Student: The target is a Cellvibrionaceae protein containing a methylated-DNA-[protein]-cysteine S-methyltransferase DNA binding domain.

Target sequence: MINSHPHSHKKSEPPTEPISKEEALYLALSKIPKGKVITYGDLATLAGRPGAARWAGTMLKRLPKDTTLPWHRVINSHGTLSLREYTHRIELQRARLQEEGILFKGDKIPLSIYRW

Starting nanobody: QVQLVESGGGLVQAGGSLRLSCAVSGRTIIIERMGWFRQAPGKEREFVAGINWIDGSTYVADSAKGRFTISRDNAKNSVYLQMDSLKPEDTALYYCAAQRIKGRSGRYDPSYYDYWGQGTQVTVSS

The two are predicted to dock like this:
Amino acid sequence: MINSHPHSHKKSEPPTEPISKEEALYLALSKIPKGKVITYGDLATLAGRPGAARWAGTMLKRLPKDTTLPWHRVINSHGTLSLREYTHRIELQRARLQEEGILFKGDKIPLSIYRW
Amino acid sequence: QVQLVESGGGLVQAGGSLRLSCAVSGRTIIIERMGWFRQAPGKEREFVAGINWIDGSTYVADSAKGRFTISRDNAKNSVYLQMDSLKPEDTALYYCAAQRIKGRSGRYDPSYYDYWGQGTQVTVSS
């Protein structure tokens, strides 16, 4: 046996396994196009859990700081950036959305234009 | 769930080129990143090149920068490592690896990769 497999062997199983609720959320998050936003409720619905906006927010809060998933494209239902944490993340989120071509109206993103 | 099969290794003279392939099968929708790692005798496994499966961005280790290129073919569910200007120090067993979508970076650390191929040997003679 070759010592080239640092992680344990998995048992032989049918080819399809269920996607976990966390994986479903991350997959939904990954699909949001540049220059578009969705709400936390939209994200929860796309992940198969309609009505679970709070859960979606909790999952985004748990993302590591070096994530490449586009958490910055998720905003609240009023079209404003969420204050989940008093950190530089709000400034970072605004900057990333502006780089993607989103034009803010004061503190709001016009959802009629940018909501995916 | 996800199976990875490398091919394209072999013996090549210094300055030469090889193209490694990694055929990806099974539940590929759960993949966040693919990477190539290598392990020379007596050394630890090290990162060579990677591709973000979601946005297509690529990254290459400093030791391979300018010489190696990673790419994908979605129609064939395959990942390639084009290796040019090969040197004897590139001699190693090369592994294809995949990371499940978990929102983590961990792009350089083999412990963050969930699925591994069997490896393909690359030997560069001087």

Tutor: Every structure and outcome here comes from computed predictions of the interface, with no affinity measured.

Student: Numbering each chain sequentially, what does Ile29→Phe + Arg33→Val in the nanobody's CDR1 do?

Tutor: Predicted binding is stronger, and this variant becomes the parent sequence. Ile29 only grazes the target's Ile19 and Leu27, whereas the larger Phe rests against both. Val33 gives up a hydrogen bond to target Thr68, but binder Asn52 now packs there, and binder Gln1 bonds to the backbone of target Pro15. Better hydrophobic contact plausibly helps, though neither swap can be credited alone.

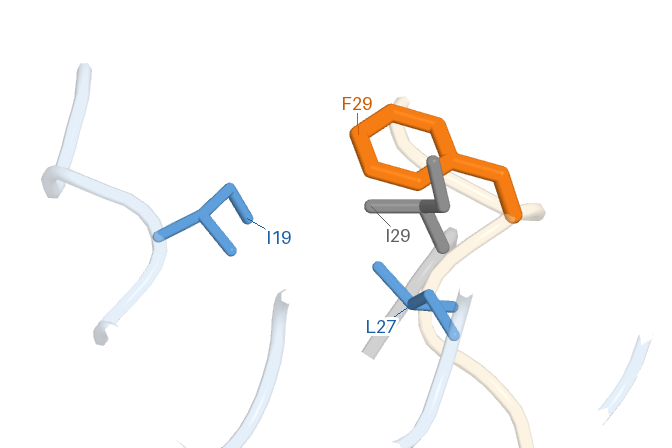
Ile29→Phe beside Ile19 and Leu27, with the old side chain gray, the new one orange and target residues blue. Only one of the repeated predictions is pictured each time, with dashes for its possible hydrogen bonds; only those that persist from model to model count as bonds in the text.

Student: What about Lys102→Trp in CDR3?

Tutor: It ranks far worse and is dropped. Lys102 makes only light contact with target Tyr26, yet with Trp the nanobody has no reliable placement. The large ring may not fit, but that is an inference.

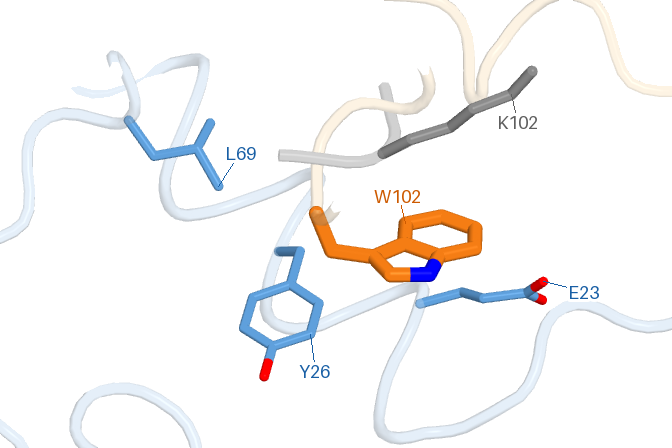
Lys102→Trp near target Glu23, Tyr26 and Leu69.

Student: And Arg27→Ser + Gly56→Asp + Tyr112→Asp?

Tutor: The modelled interface improves, so all three swaps are kept. In CDR1, Arg27 bonds to the backbone of target Glu17 and leans on Ile19; Ser simply sits against Glu17. Binder Ile30 now reaches target Ile19 and Glu23, perhaps using the freed space. Binder Glu32 gains a hydrogen bond to target Thr68, while Gln1 loses its bond to Pro15. Positions 56 in CDR2 and 112 in CDR3 have no stable contact before or after, so their share is unclear.

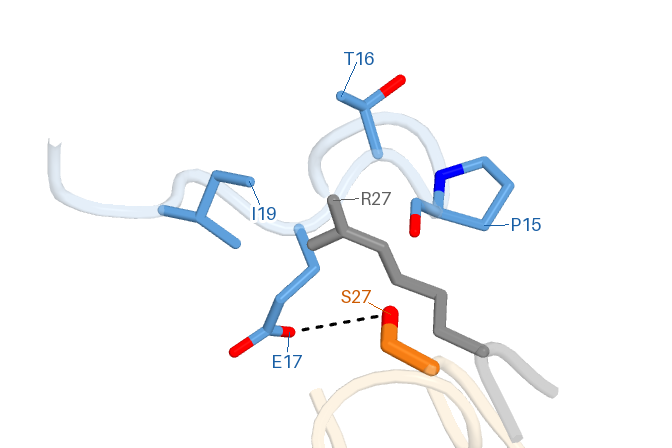
Arg27→Ser with target Pro15, Thr16, Glu17 and Ile19.

Student: How does Arg104→Gly fare?

Tutor: The predicted effect is positive, and Gly104 joins the parent sequence. Arg at this CDR3 position lies against target Pro64, while Gly just brushes Pro64, Asp66 and Thr67. Binder Glu32 also loses its bond to Thr68. These contacts don't explain the gain; glycine's flexibility may let the loop settle more comfortably.

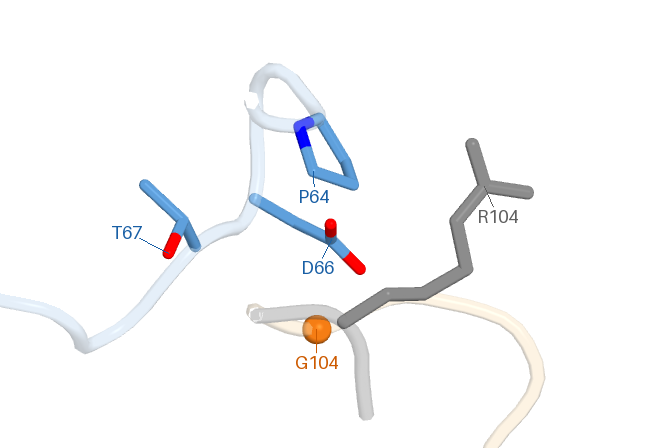
Arg104→Gly beside target Pro64, Asp66 and Thr67.

Student: What happens with Glu32→Leu in CDR1?

Tutor: Predicted binding is essentially unchanged, and Glu stays. It skims target Thr68, and Leu skims Thr68 and Leu69 without settling on either. Binder Ile30 and Asp55 lose their packing on target Glu23 and Thr68, respectively. Extra hydrophobicity here seems to buy little.

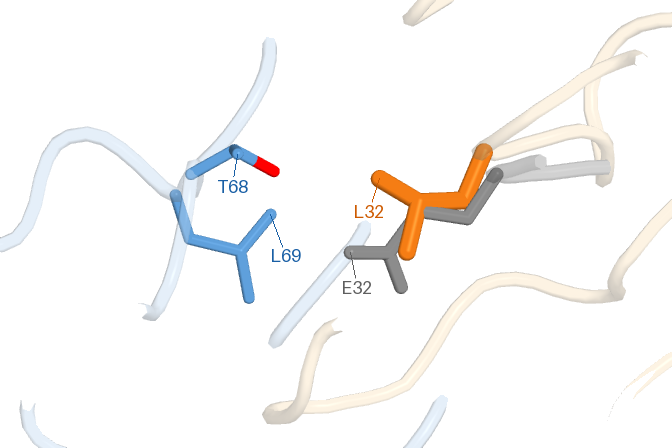
Glu32→Leu near target Thr68 and Leu69.

Student: What about Phe29→Tyr + Asp55→Leu + Ile101→Trp?

Tutor: The modelled interface deteriorates sharply, so the parent sequence stands. There, Phe29 contacts target Glu17, Ile19 and Leu27, Asp55 in CDR2 meets target Thr68, and Ile101 in CDR3 nestles against Glu23, Tyr26 and Leu27 on a target helix. The variant has no trustworthy pose. Trp could crowd the helix, but any of the swaps might contribute.

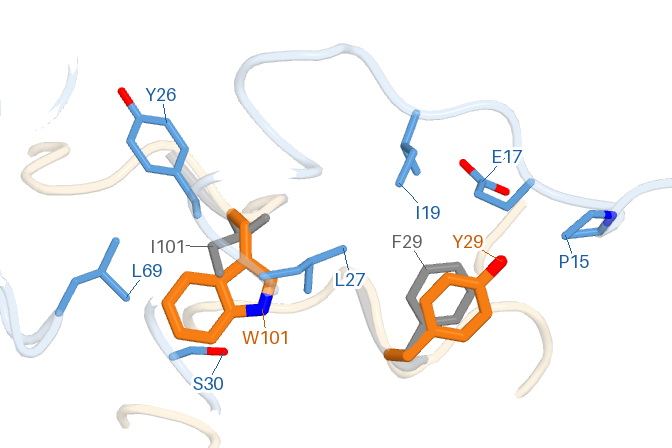
Ile101→Trp and Phe29→Tyr laid onto the parent's pose, near target Glu17, Ile19, Tyr26 and Leu27.

Student: And Lys102→His + Ser105→Met, both in CDR3?

Tutor: Predicted binding is weaker, and neither is kept. His102 grazes target Tyr26 much as Lys does. Ser105 touches target Pro64 and hydrogen bonds to Asp66 through both backbone and side chain, whereas Met retains only the Pro64 contact. Those lost bonds are the likelier cause, though the pair doesn't isolate it.

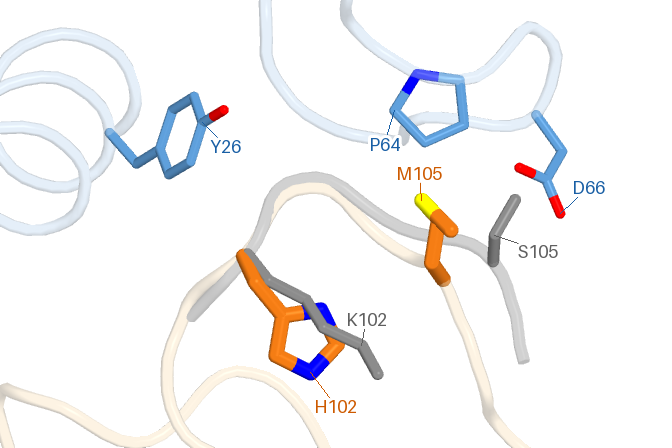
Ser105→Met and Lys102→His with target Tyr26, Pro64 and Asp66.

Student: What does Phe29→Leu + Tyr115→Gln do?

Tutor: The predicted effect is strongly negative, so both aromatics stay. Leu29 still reaches target Leu27 but no longer Glu17 or Ile19, and Gln115 in CDR3 loses tyrosine's hydrogen bond to Glu17. Elsewhere, binder Ile30, Arg100 and Ile101 lose contacts with target Glu23, Pro18 and Leu27, respectively. One or both rings may help seat the surrounding interface.

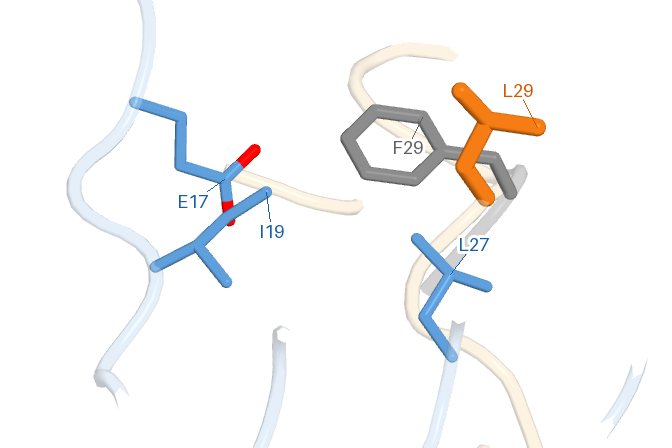
Phe29→Leu beside target Glu17, Ile19 and Leu27.

Student: How about Gly103→Ala + Ser105→Tyr?

Tutor: This variant ranks worse and is set aside. Ala103 keeps glycine's backbone hydrogen bond to target Thr67 and adds packing against Tyr26 and Leu69. Tyr105 lies on target Thr68, abandoning serine's contacts with Pro64 and Asp66. The new packing apparently fails to make up for what this stretch of CDR3 loses.

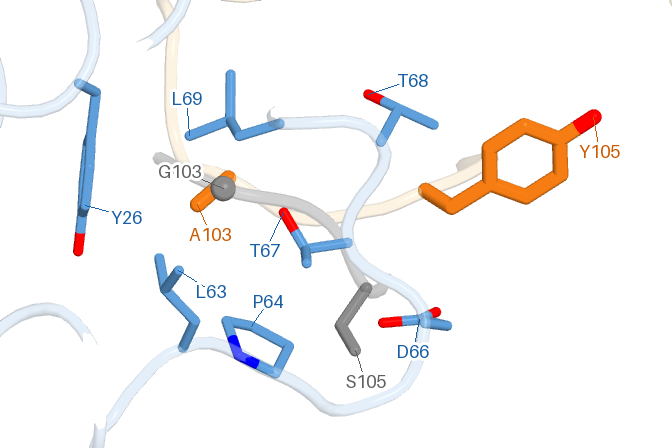
Gly103→Ala and Ser105→Tyr among target Tyr26, Pro64, Asp66, Thr67, Thr68 and Leu69.

Student: What comes of Ser27→Val + Ile54→Ala?

Tutor: Predicted binding is much weaker, leaving the parent sequence as it is. There, Ser27 now hydrogen bonds to target Glu17, and Ile54 in CDR2 rests on target Ser30 and Leu69. Val lacks the hydroxyl, Ala lacks the reach, and neither holds a contact. Binder Gln1, Asp55 and Arg100 also lose links to target Glu17, Thr68 and Pro18, respectively. Either swap could be responsible.

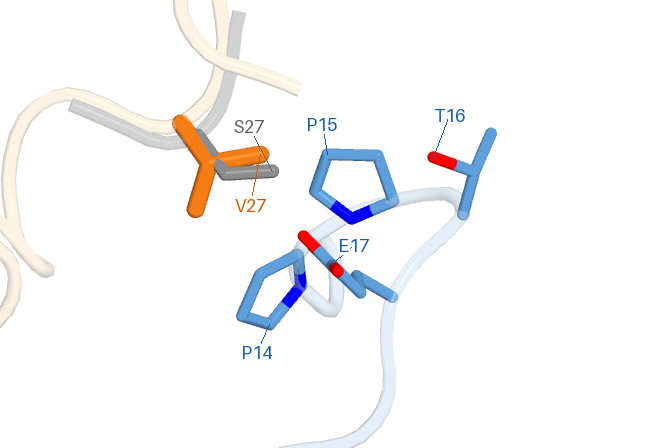
Ser27→Val beside target Pro14, Pro15, Thr16 and Glu17.

Student: And Arg100→Lys in CDR3?

Tutor: The modelled interface deteriorates, so Arg remains. It forms salt bridges with target Glu17 and Glu23 and a hydrogen bond to the Pro18 backbone. Lys keeps only the Glu23 bridge. Since the charge is the same, arginine's advantage probably lies in its broad guanidinium group, which can engage several partners at once.

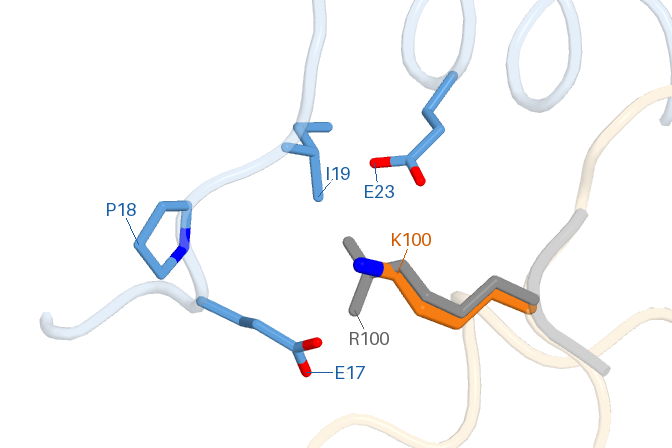
Arg100→Lys with target Glu17, Pro18, Ile19 and Glu23.

Student: What does Ile101→Ser do?

Tutor: It ranks far worse and is discarded. Where Ile fits against target Glu23, Tyr26 and Leu27, the Ser variant yields no dependable arrangement of the complex. A small polar side chain presumably cannot cover this largely hydrophobic patch of helix.

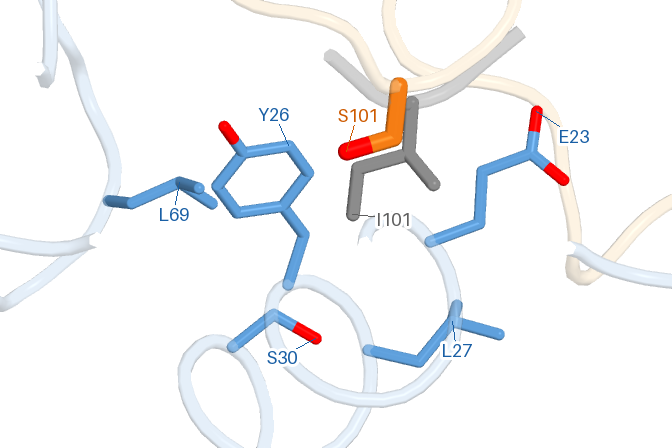
Ile101→Ser laid onto the parent's pose, near target Glu23, Tyr26 and Leu27.

Student: How does Lys102→Met + Gly103→Leu + Gly104→Thr fare?

Tutor: The predicted effect is large and negative, and none carries forward. In the parent, Gly103 bonds through its backbone to target Thr67, while its neighbors lightly touch target Tyr26 and the loop around Asp66. The variant cannot be placed with confidence. Replacing both glycines may stiffen or crowd CDR3, although the swaps cannot be separated.

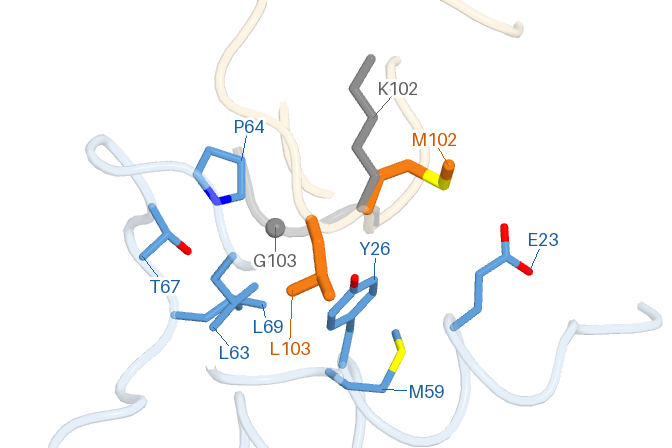
Gly103→Leu and Lys102→Met laid onto the parent's pose, near target Tyr26, Leu63, Thr67 and Leu69.

Student: What about Ile101→Lys?

Tutor: Predicted binding is far weaker, so Ile stays. Its packing on the target helix gives way to an uncertain pose. Lys might in principle pair with target Glu23, but burying a charge against Tyr26 and Leu27 is probably too costly.

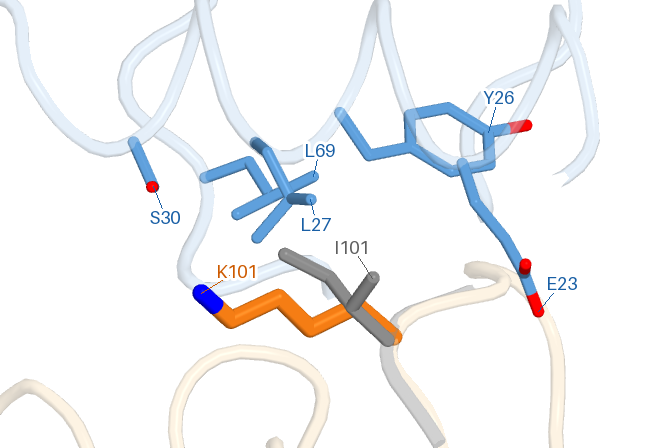
Ile101→Lys laid onto the parent's pose, beside target Glu23, Tyr26 and Leu27.

Student: And Trp53→Phe in CDR2?

Tutor: This one ranks better and becomes the parent sequence. Neither ring has a lasting contact with the target, but neighboring binder Ile54 gains packing against target Thr68. The benefit looks indirect, perhaps because a smaller ring lets CDR2 shift.

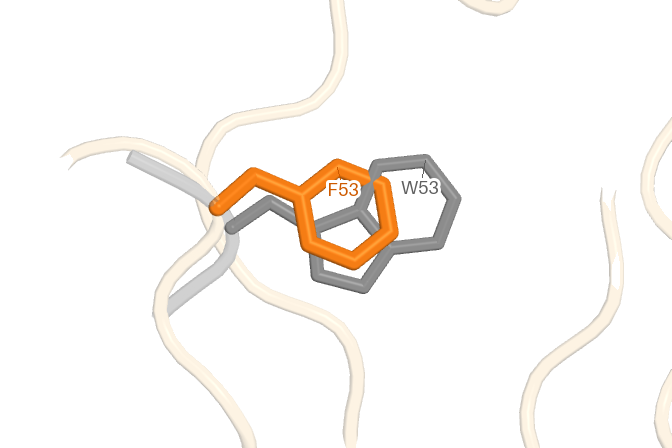
Trp53→Phe, with no target residue close enough to be drawn.

Student: What happens with Ser105→Arg?

Tutor: The predicted effect is negative, and Ser is retained. Its backbone hydrogen bonds to target Asp66, whereas Arg makes no consistent contact. An opposite charge nearby does not guarantee a salt bridge; as the Met and Tyr variants also suggest, a small residue may suit this spot better.

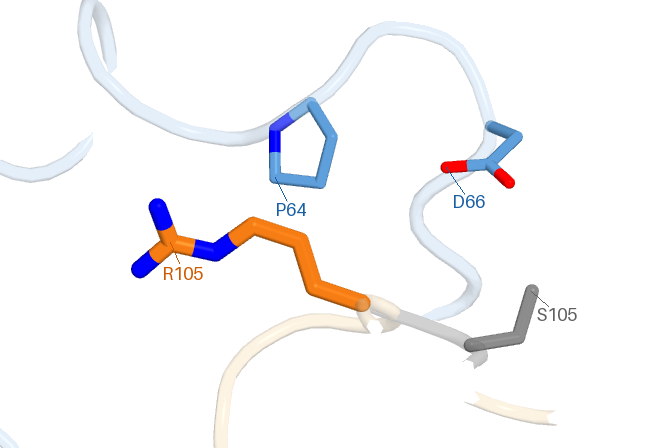
Ser105→Arg near target Pro64 and Asp66.

Student: How about Gly104→Arg?

Tutor: Predicted binding is weaker, so Gly stays. Both residues only brush the target loop, with Arg missing Thr67, but binder Ser105 also loses its backbone bond to target Asp66. This reversal agrees with the earlier swap to Gly and supports the idea that position 104 matters through loop shape.

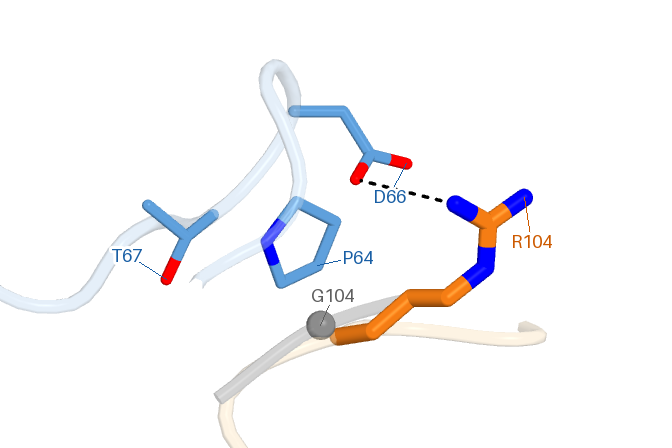
Gly104→Arg beside target Pro64, Asp66 and Thr67.

Student: And Ile101→Leu + Ser105→Glu + Tyr115→Asn?

Tutor: The modelled interface deteriorates severely, and the variant is dropped. The original residues contact the target's helix, Asp66 and Glu17, respectively; with the replacements, no convincing pose emerges. Glu may repel Asp66, and Asn may be too short to reach Glu17. Whether Leu101 alone would be tolerated remains unknown.

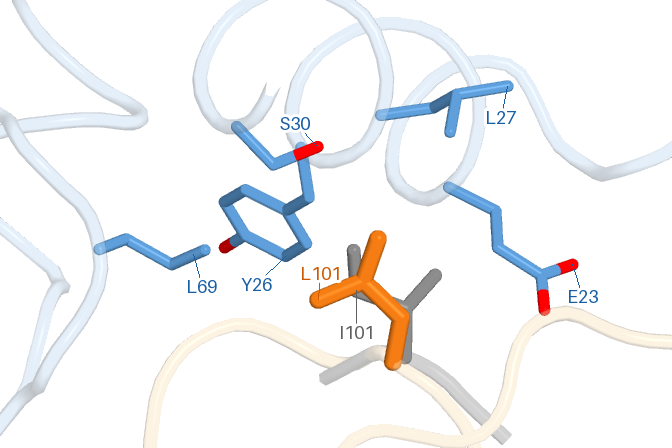
Ile101→Leu with target Glu23, Tyr26, Leu27, Ser30 and Leu69.

Student: Which design is best overall?

Tutor: The one carrying Arg27→Ser + Ile29→Phe + Arg33→Val + Trp53→Phe + Gly56→Asp + Arg104→Gly + Tyr112→Asp. It ranks far better than the starting nanobody, and its interface is predicted with confidence.

Final sequence: QVQLVESGGGLVQAGGSLRLSCAVSGSTFIIEVMGWFRQAPGKEREFVAGINFIDDSTYVADSAKGRFTISRDNAKNSVYLQMDSLKPEDTALYYCAAQRIKGGSGRYDPSDYDYWGQGTQVTVSS

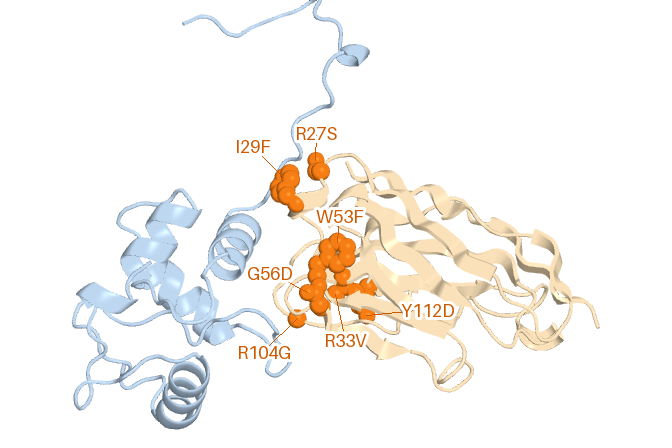
The whole final complex, with the target pale blue, the binder pale orange and side chains that differ from the start as orange spheres.

Student: So what does this target want from a binder?

Tutor: The predictions favor hydrophobic cover over the target's Ile19, Tyr26 and Leu27, supplied by binder Phe29, Ile30 and Ile101. Beside that patch, they favor Arg100 bridging target Glu17 and Glu23, with the binder's Ser27 and Tyr115 hydroxyls and Gln1 backbone also bonding to Glu17.

Along the target loop from Pro64 to Leu69, they favor small CDR3 residues: Gly103 and Ser105 make backbone hydrogen bonds, with flexible Gly104 between them. In CDR2, Asn52, Ile54 and Asp55 gather around target Thr68, and Phe is preferred to Trp at 53.

The clearest things to avoid, judging by single swaps, are a small polar or positively charged residue at binder position 101 and Trp at 102. Lys at 100 and Arg at 104 or 105 carry smaller predicted costs. Combined swaps also caution against shrinking Phe29, Ile54 or Tyr115, though their individual contributions remain uncertain.